Target, an HMA domain-containing protein from Microbacteriaceae: MDQQQRPDLGLSPRSAPIPDGASTQEVLVTGMTCGHCVASVTEELSELAEVQQVAVDLRVGGASRVTITTSAPVGDDRIRSAIEEAGYAVAGSAGA

Starting binder, a nanobody of 120 residues: QVQLVESGGGLVQAGGSLRLSCAASGSISRFNSMGWYRQAPGKQREVVATSYDYGGTRYADSVKGRFTISRDNDKNTVDLQMNNLKPEDTADYYCRALYIDPSYVADIYWGQGTQVTVSS

Structure prediction before any mutation:
């Protein structure tokens, strides 16, 4: 597939984040058990201005993988805070 | 394709009211949330109000009690009623839609924005 074309805004090409030099960051998140948990984490992460896309590989009973695409690198503390605001925890506690 | 079109911005005196409207192409019921954000000169974009597909709403503390977000699925719009406007409400206002597909990939869509100016 060429580029997966998401719905085109058509009206304001400059008001949406454009993945020009986008960064991808992964975190492992514990405590997620269902789609509602995924939605909560996604909403909190998407309130960060740099976040363009969030993908969750949900693993009930373990650590789910959350992949975050941003317009510029976002500090791990900011990502952790958003996940904790949603009620979950970054796995490994070692940070990284 | 998703198209979000804001309308209703303009100049209003302090204490006045405005109603912003965000029209969407396609059904707004497909979005997990739709909401209004604003960006004042020299500030970061901030959330104003969010309407969730399950019916809940959420407001920034600074607008609570003065602004009301509503959906009209028949008109396919998300509206923001802004009452008792203050000069600090002056900003560009943006409609946002959040779509989370069944694979848990979330996409964020923004409108072009509409300017609100509140004069003293």
């Amino acid at each position: 597939m060429d580029q997966q074309q998401r719905p085109d805004l058509g009206l304001s090409p400059r008001s949406a984040p454009i993945p020009d030099g986008a960064s991808t960051q992964e975190v492992l998140v514990t405590g997620m058990t269902c789609g509602h948990c995924v939605a909560s984490v996604t909403e909190e992460l998407s309130e960060l201005a740099e976040v363009q896309q969030v993908a969750v590989d949900l693993r009930v009973g373990g650590a789910s993988r959350v992949t975050i695409t941003t317009s510029a690198p976002v500090g791990d503390d900011r990502i952790r805070s958003a996940i904790e605001e949603a009620g979950y925890a970054v796995a490994g506690s070692a940070g990284a | 394709q998703v198209q979000l079109v804001e309308s209703g911005g303009g100049l209003v005196q302090a204490g006045g009211s405005l109603r912003l409207s965000c029209a969407a192409s396609g059904s707004i019921s497909r979005f997990n949330s739709m909401g209004w954000y604003r960006q004042a000169p020299g500030k970061q974009r901030e959330v104003v109000a969010t309407s969730y597909d399950y019916g809940g709403t959420r407001y920034a503390d600074s607008v609570k009690g003065r602004f009301t977000i509503s959906r009209d699925n028949d008109k396919n719009t998300v509206d923001l009623q802004m009452n008792n406007l203050k000069p600090e409400d002056t900003a560009d206002y943006y409609c946002r839609a959040l779509y989370i597909d069944p694979s848990y990939v979330a996409d964020i869509y923004w409108g072009q924005g509409t300017q609100v100016t509140v004069s003293s």

The site comprises a target helix (Gly35 to Glu47) bearing several glutamates and the neighboring strand (Gln52 to Val56). The binder's CDR3 pairs backbone to backbone with the strand and reaches across to the helix, which CDR1 and CDR2 also touch. Numbering is sequential along each chain, not by an antibody scheme.

Every structure and binding effect described here is computed, not measured. Each mutant is built from and compared with the reference, the best design so far.

Tyr99Phe removes a hydroxyl from a CDR3 residue that only grazes target Arg6. The edit is predicted to be neutral and is not kept. Phe99 has no lasting target contact, so the hydroxyl seems to contribute little.

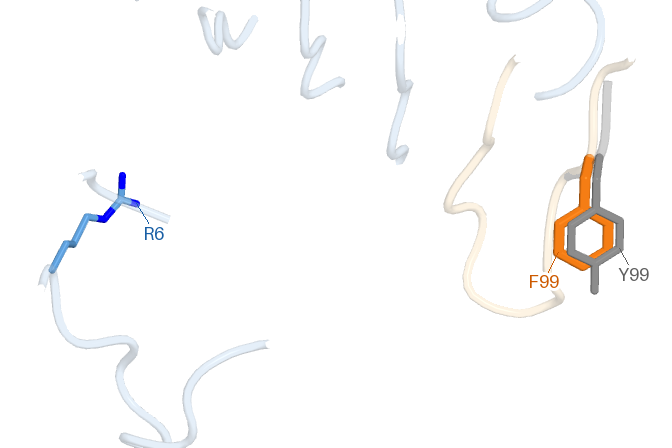
Tyr99Phe near target Arg6, with the old side chain gray, the new one orange and target residues blue. These views use one predicted model apiece and draw its polar contacts as dashes; some don't hold up in repeat predictions, and the text doesn't count them.

Leu98Ile alters a CDR3 side chain resting against target Glu43. This mutant ranks higher and becomes the reference. The binder settles a little differently, and Ile98 touches target Thr42 as well as Glu43. Branching nearer the backbone may fit this stretch of helix more closely.

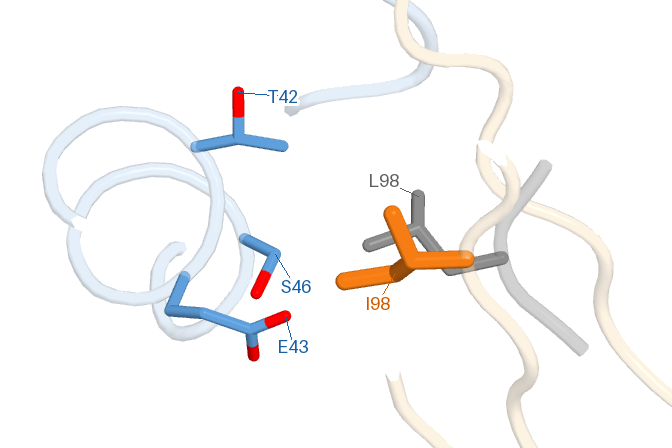
Leu98Ile beside target Thr42, Glu43 and Ser46.

Ser29Asp/Tyr104Gly combines edits in CDR1 and CDR3. Ser29 has no regular target contact, while Tyr104 covers target Gly35, Val38, Val56 and Leu58 and forms a backbone hydrogen bond with Val56. The calculation strongly disfavors the pair and cannot place the binder reliably. Uncovering the nonpolar patch and loosening the loop are plausible causes, but Asp29 may share the blame.

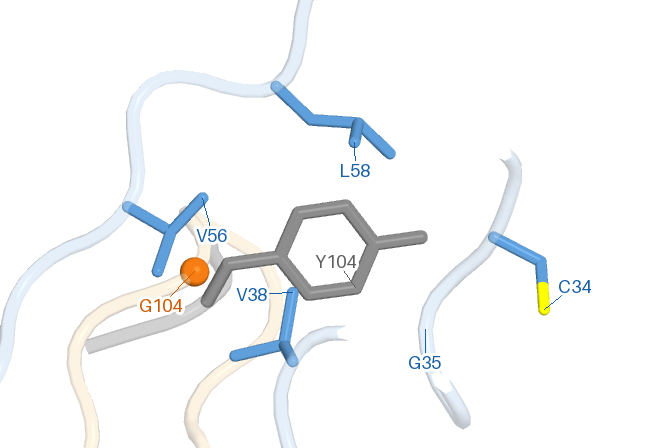
Tyr104Gly with target Cys34, Gly35, Val38, Val56 and Leu58.

Tyr104Leu puts an aliphatic side chain over that same patch. It ranks about level, leaving the reference unchanged. In an adjusted orientation, Leu104 keeps the packing with target Val38 and Leu58 and the backbone bond to Val56. Moderate hydrophobic bulk is apparently enough.

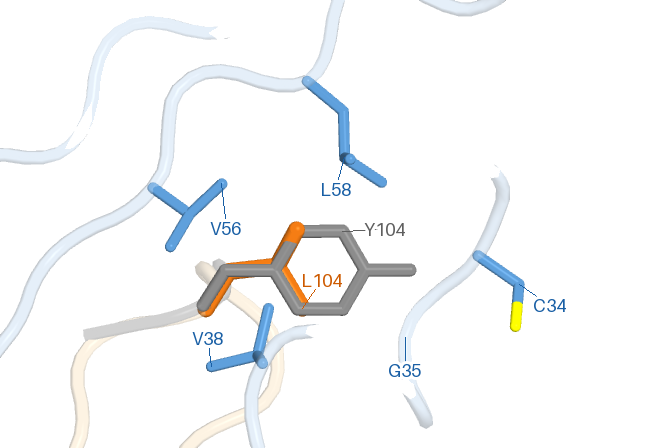
Tyr104Leu with target Cys34, Gly35, Val38, Val56 and Leu58.

Asp101Val takes the charge off a CDR3 residue that brushes target Gln4. It is predicted to diminish binding and is dropped. Val101 only skims target Arg14 and Ser15, and binder Ala106 loses its packing with target Val54. Aspartate may help shape the loop, though the contacts do not settle the cause.

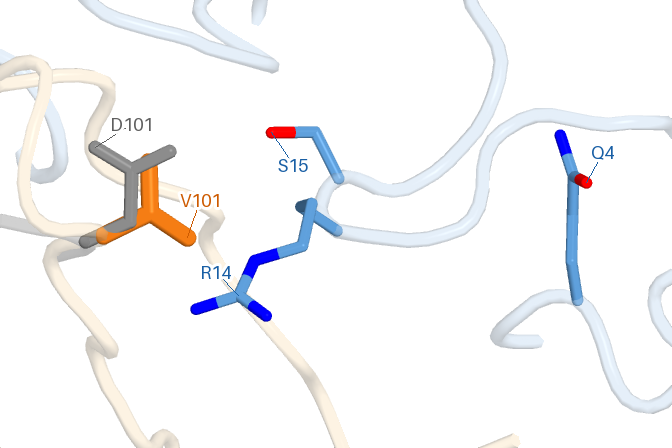
Asp101Val near target Gln4, Arg14 and Ser15.

Tyr109Ile changes a CDR3 residue with no persistent target contact. Predicted binding is essentially unchanged, and the reference stands. Ile109 also stays clear of the target, and binder Tyr37 loses contact with target Glu47 at no evident cost.

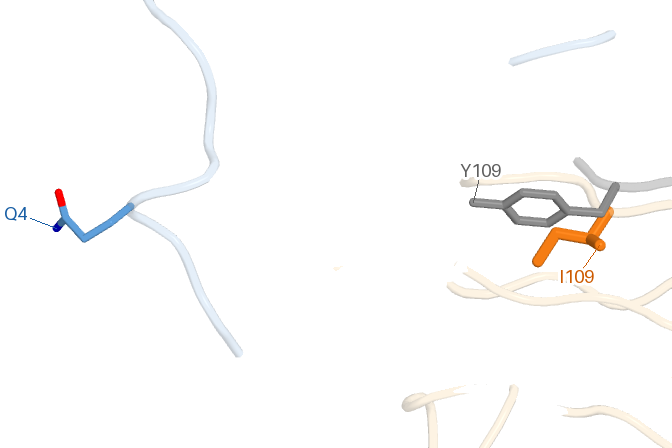
Ile109 and the tyrosine it replaces in Tyr109Ile, near target Gln4.

Ile100Pro/Asp107Ser replaces two CDR3 residues: Ile100 lies against target Val38 and Ala39, and Asp107 hydrogen-bonds to target Gln53. The mutant is expected to reduce affinity sharply and is discarded. No dependable complex emerges. Proline could distort the loop and serine could fall short of the glutamine, but their effects cannot be separated.

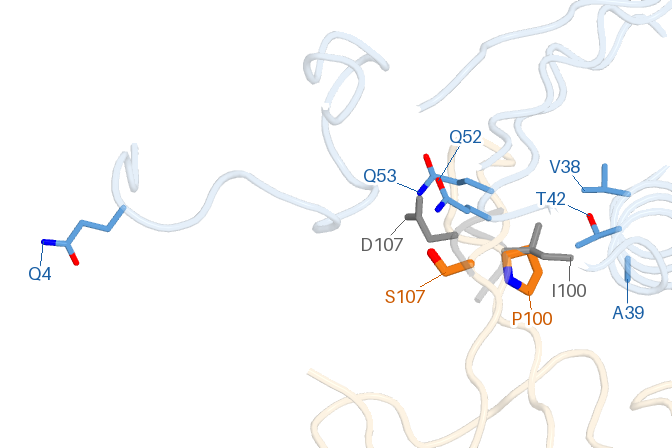
Ile100Pro/Asp107Ser with target Gln4, Val38, Ala39, Thr42, Gln52 and Gln53.

In Arg58Asp/Ala106Thr, the outgoing CDR2 arginine forms a salt bridge with target Glu44. The alanine, in CDR3, nestles against target Thr42 and Val54 and bonds to the Val54 backbone. This mutant ranks far lower, with its placement uncertain. An acid facing glutamate may be repelled, and threonine may crowd a tight space. Either could be responsible.

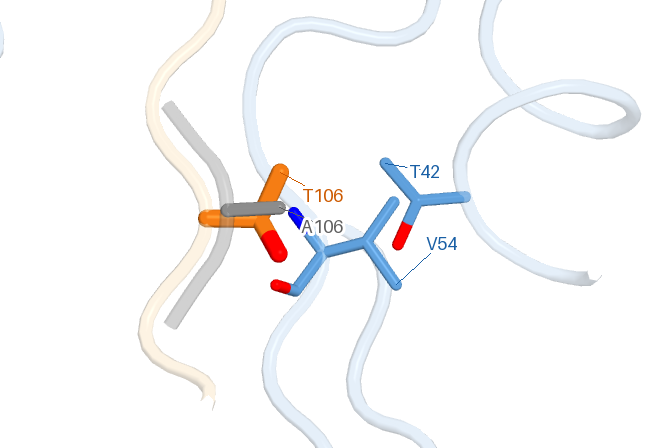
Ala106Thr, laid onto the reference pose, with target Thr42 and Val54.

Ala106Asp changes only that alanine between target Thr42 and Val54. The edit is predicted to be highly deleterious and is not kept. The model finds no convincing binding mode, probably because a larger, charged group would be buried against a mostly nonpolar surface, right beside the backbone pairing.

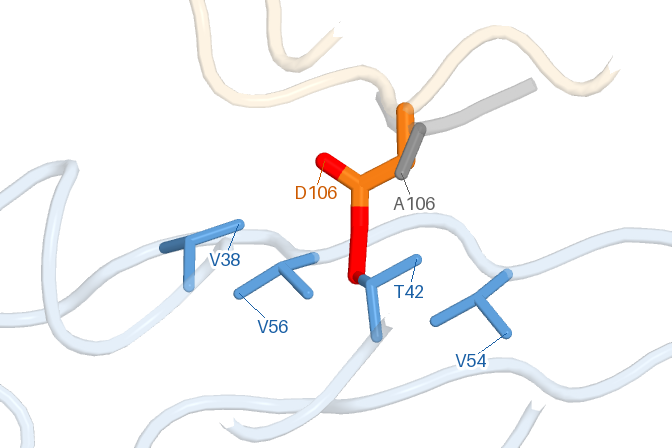
Ala106Asp with target Val38, Thr42, Val54 and Val56.

Ile98Arg introduces a positive charge where isoleucine meets target Thr42 and Glu43. It is heavily disfavored by the calculation, so Ile98 stays. The binder has no well-defined position. Despite the nearby glutamate, this spot seems to need nonpolar packing more than a charge partner.

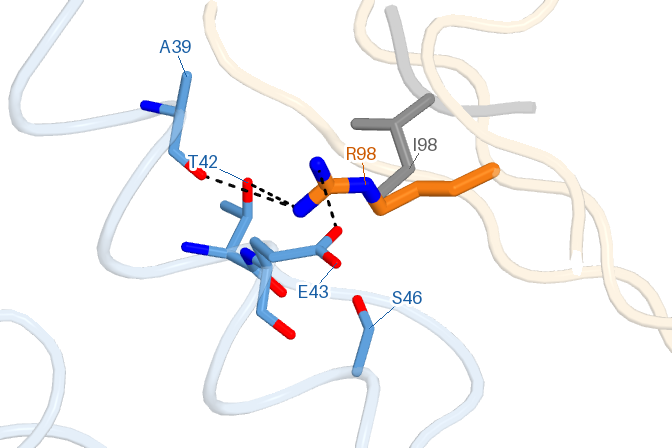
Ile98Arg with target Ala39, Thr42, Glu43 and Ser46.

Ile108His edits a CDR3 residue that contacts target Ser46, Val51 and Gln52 and hydrogen-bonds to the Gln52 backbone. The mutant ranks much lower and is set aside. Its docking cannot be trusted. A flat, polar ring may fit poorly where isoleucine fills the gap between helix and strand.

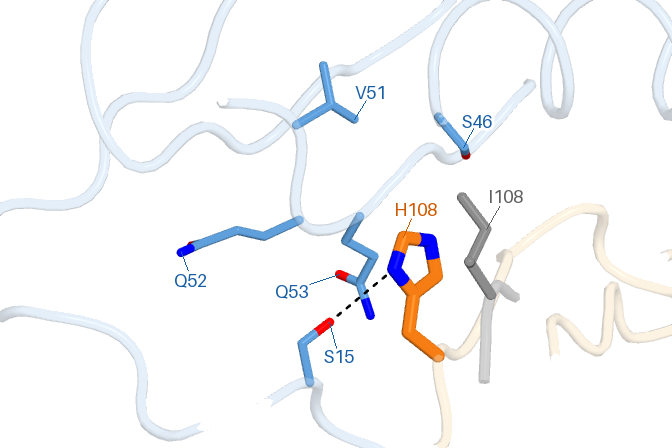
Ile108His with target Ser15, Ser46, Val51, Gln52 and Gln53.

Arg96Tyr replaces a CDR3 arginine that, in the reference, hydrogen-bonds to target Ser46. It is expected to reduce affinity and is dropped. Tyr96 leans on target Glu43 and the binder repositions. Binder Arg30 now meets target Leu9, and binder Gln44 and Arg45 meet target Glu47, but binder Ile108 leaves target Ser46. These additions apparently cannot replace a hydrogen bond and a positive charge beside an acidic helix.

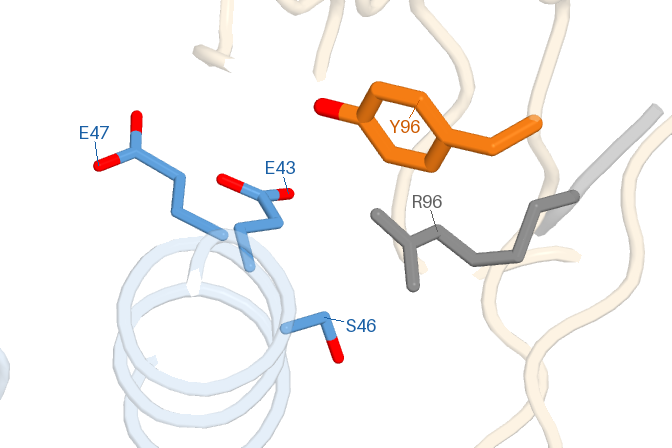
Arg96Tyr with target Glu43, Ser46 and Glu47.

Tyr104Trp/Tyr109Lys enlarges the ring covering target Gly35, Val38, Val56 and Leu58 and adds a charge at a position without stable contacts. Together the edits are predicted to be neutral, and neither is kept. The binder moves somewhat, with Trp104 touching target Gly35, Val38 and Leu58 and retaining the backbone bond to Val56. Lys109 remains unengaged. The patch seems to accept several hydrophobic shapes.

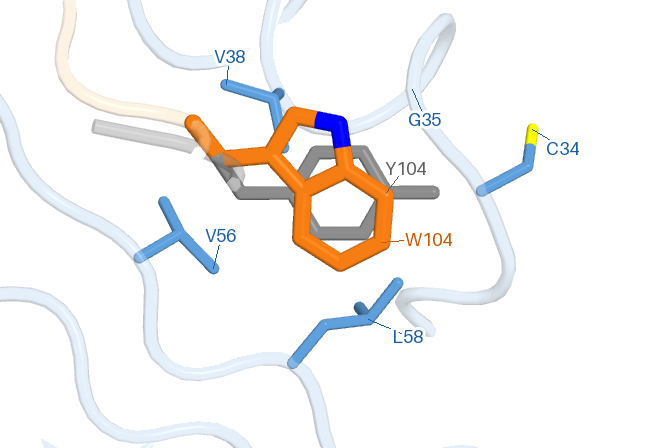
Tyr104Trp with target Cys34, Gly35, Val38, Val56 and Leu58.

Ile108Gln places a flexible amide where isoleucine touches target Ser46, Val51 and Gln52. The edit is predicted to diminish binding greatly and is discarded. As with histidine, no reliable arrangement is found, which suggests that this gap calls for a nonpolar side chain.

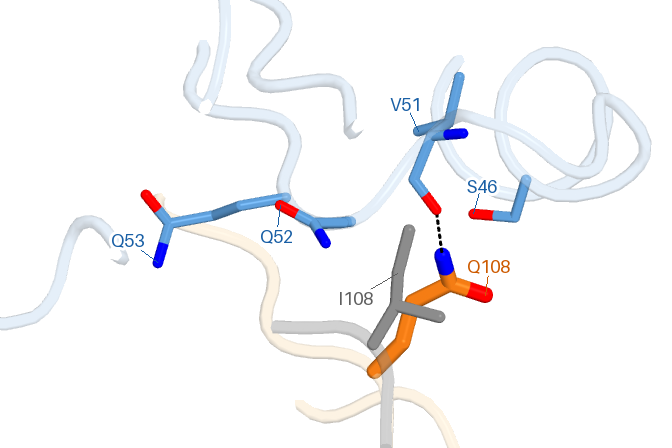
Ile108Gln with target Ser46, Val51, Gln52 and Gln53.

Thr50Ile changes a CDR2 residue in marginal contact with target Glu43. The calculation favors it, and the new reference carries Ile50 and Ile98. Ile50 is just as marginal, so the contacts do not explain the gain. It may help support neighboring binder side chains.

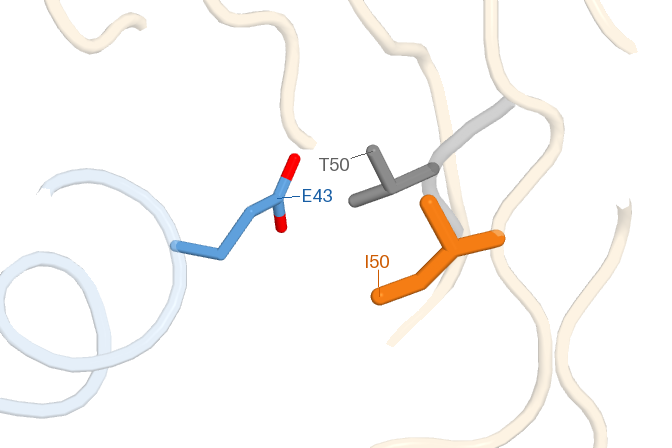
Thr50Ile beside target Glu43.

Tyr52His/Ile98Phe edits a CDR2 ring resting on target Glu43 and the isoleucine against target Thr42 and Glu43. The pair is predicted to boost binding, and both edits join the reference. His52 adds a hydrogen bond to Glu43, while Phe98 touches the same residues as isoleucine did. As the binder resettles, its Ile50 closes on target Glu43 and its Arg58 gains a salt bridge with target Glu44, though its Ala106 leaves target Thr42. A snugger fit to the helix is likely, but this mutant alone cannot assign the credit.

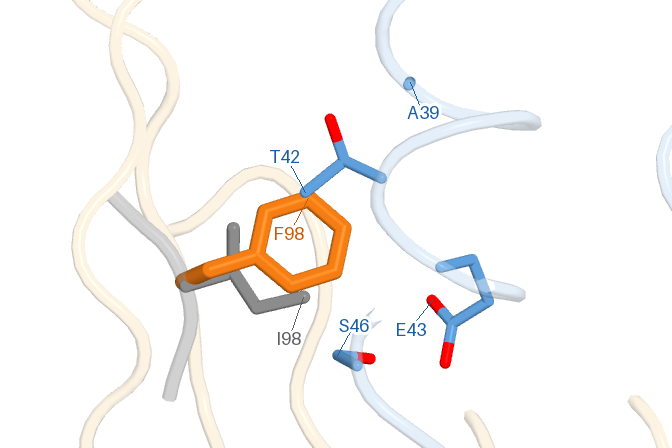
Ile98Phe with target Ala39, Thr42, Glu43 and Ser46.

Arg96Ser/Ile108Thr shortens two side chains. Arg96 now forms a salt bridge with target Glu43 besides its bond to Ser46, and Ile108 contacts target Ser46, Val51 and Gln52. The mutant ranks lower and is not kept. Ser96 has no lasting partner, while Thr108 hydrogen-bonds to the backbone of target Val51 and Gln52. The binder moves, bringing its Tyr37 to target Ser46, Glu47 and Ala49. However, binder Ser33 and Ile50 lose target Glu43, and binder Ile100 loses target Val38. The weakened hold on Glu43 may matter most, though neither edit is isolated.

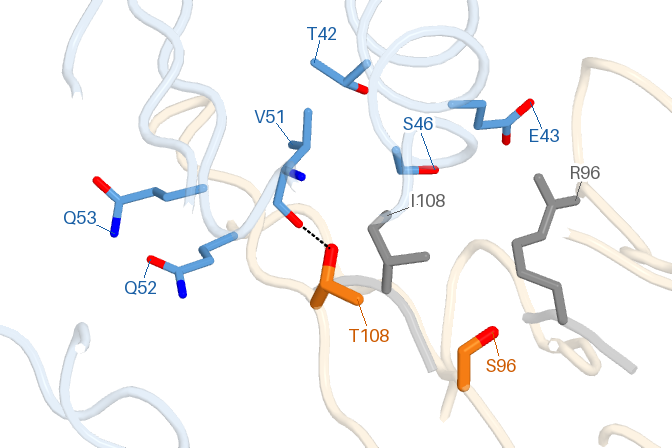
Arg96Ser/Ile108Thr with target Thr42, Glu43, Ser46, Val51, Gln52 and Gln53.

Phe98Ile restores isoleucine where the ring meets target Thr42 and Glu43, leaving His52 in place. It is predicted to be strongly deleterious, so Phe98 stays. Ile98 touches the same residues, and binder Ala106 regains packing with target Thr42 and Val54. Yet target Glu43 loses both binder Ile50 and the salt bridge from binder Arg96, and binder Val105 leaves target Ala55. The ring seems to organize the surrounding contacts, and His52 appears to offer no advantage without it.

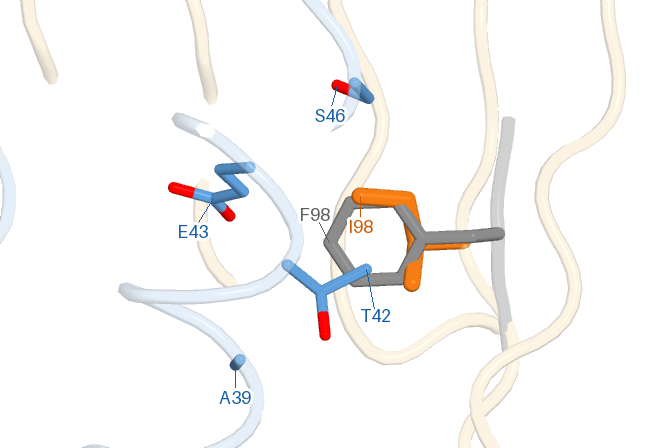
Phe98Ile with target Ala39, Thr42, Glu43 and Ser46.

The best design is Thr50Ile/Tyr52His/Leu98Phe relative to the start. It ranks far higher than the starting binder, and its interface is modelled with confidence.

Its sequence: QVQLVESGGGLVQAGGSLRLSCAASGSISRFNSMGWYRQAPGKQREVVAISHDYGGTRYADSVKGRFTISRDNDKNTVDLQMNNLKPEDTADYYCRAFYIDPSYVADIYWGQGTQVTVSS

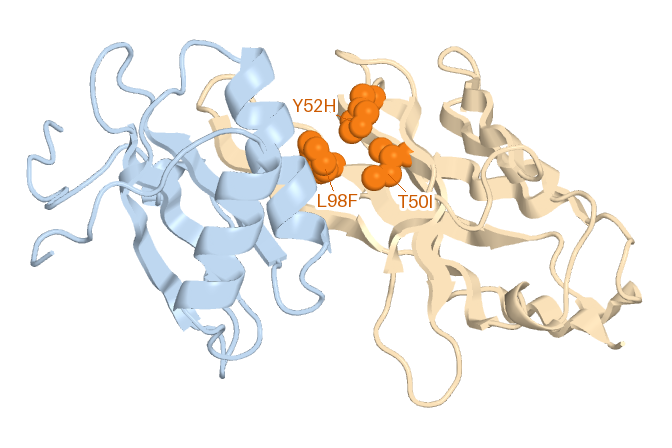
The whole final complex, with the target pale blue, the binder pale orange and side chains that differ from the start as orange spheres.

On the target's helix, the predictions favor surrounding Glu43 with both packing and polar partners. Binder Phe98 and Ile50 supply the packing, Ser33 and His52 the hydrogen bonds, and Arg96 a salt bridge. Binder Arg58 pairs with target Glu44 and Glu47, and binder Ile100 covers target Val38 and Ala39, although neither position is tested alone.

Along the target's strand, the predictions favor backbone pairing through binder positions 104, 106 and 108. Position 104 takes a sizable hydrophobic residue, with tyrosine and leucine comparable and tryptophan apparently tolerated. Position 106 does best with a small alanine, and 108 with a nonpolar, branched isoleucine. Positions 99 and 109 have some freedom. The calculation argues against arginine at 98, aspartate at 106, polar residues at 108, valine at 101, giving up Arg96, and keeping His52 with isoleucine in place of Phe98.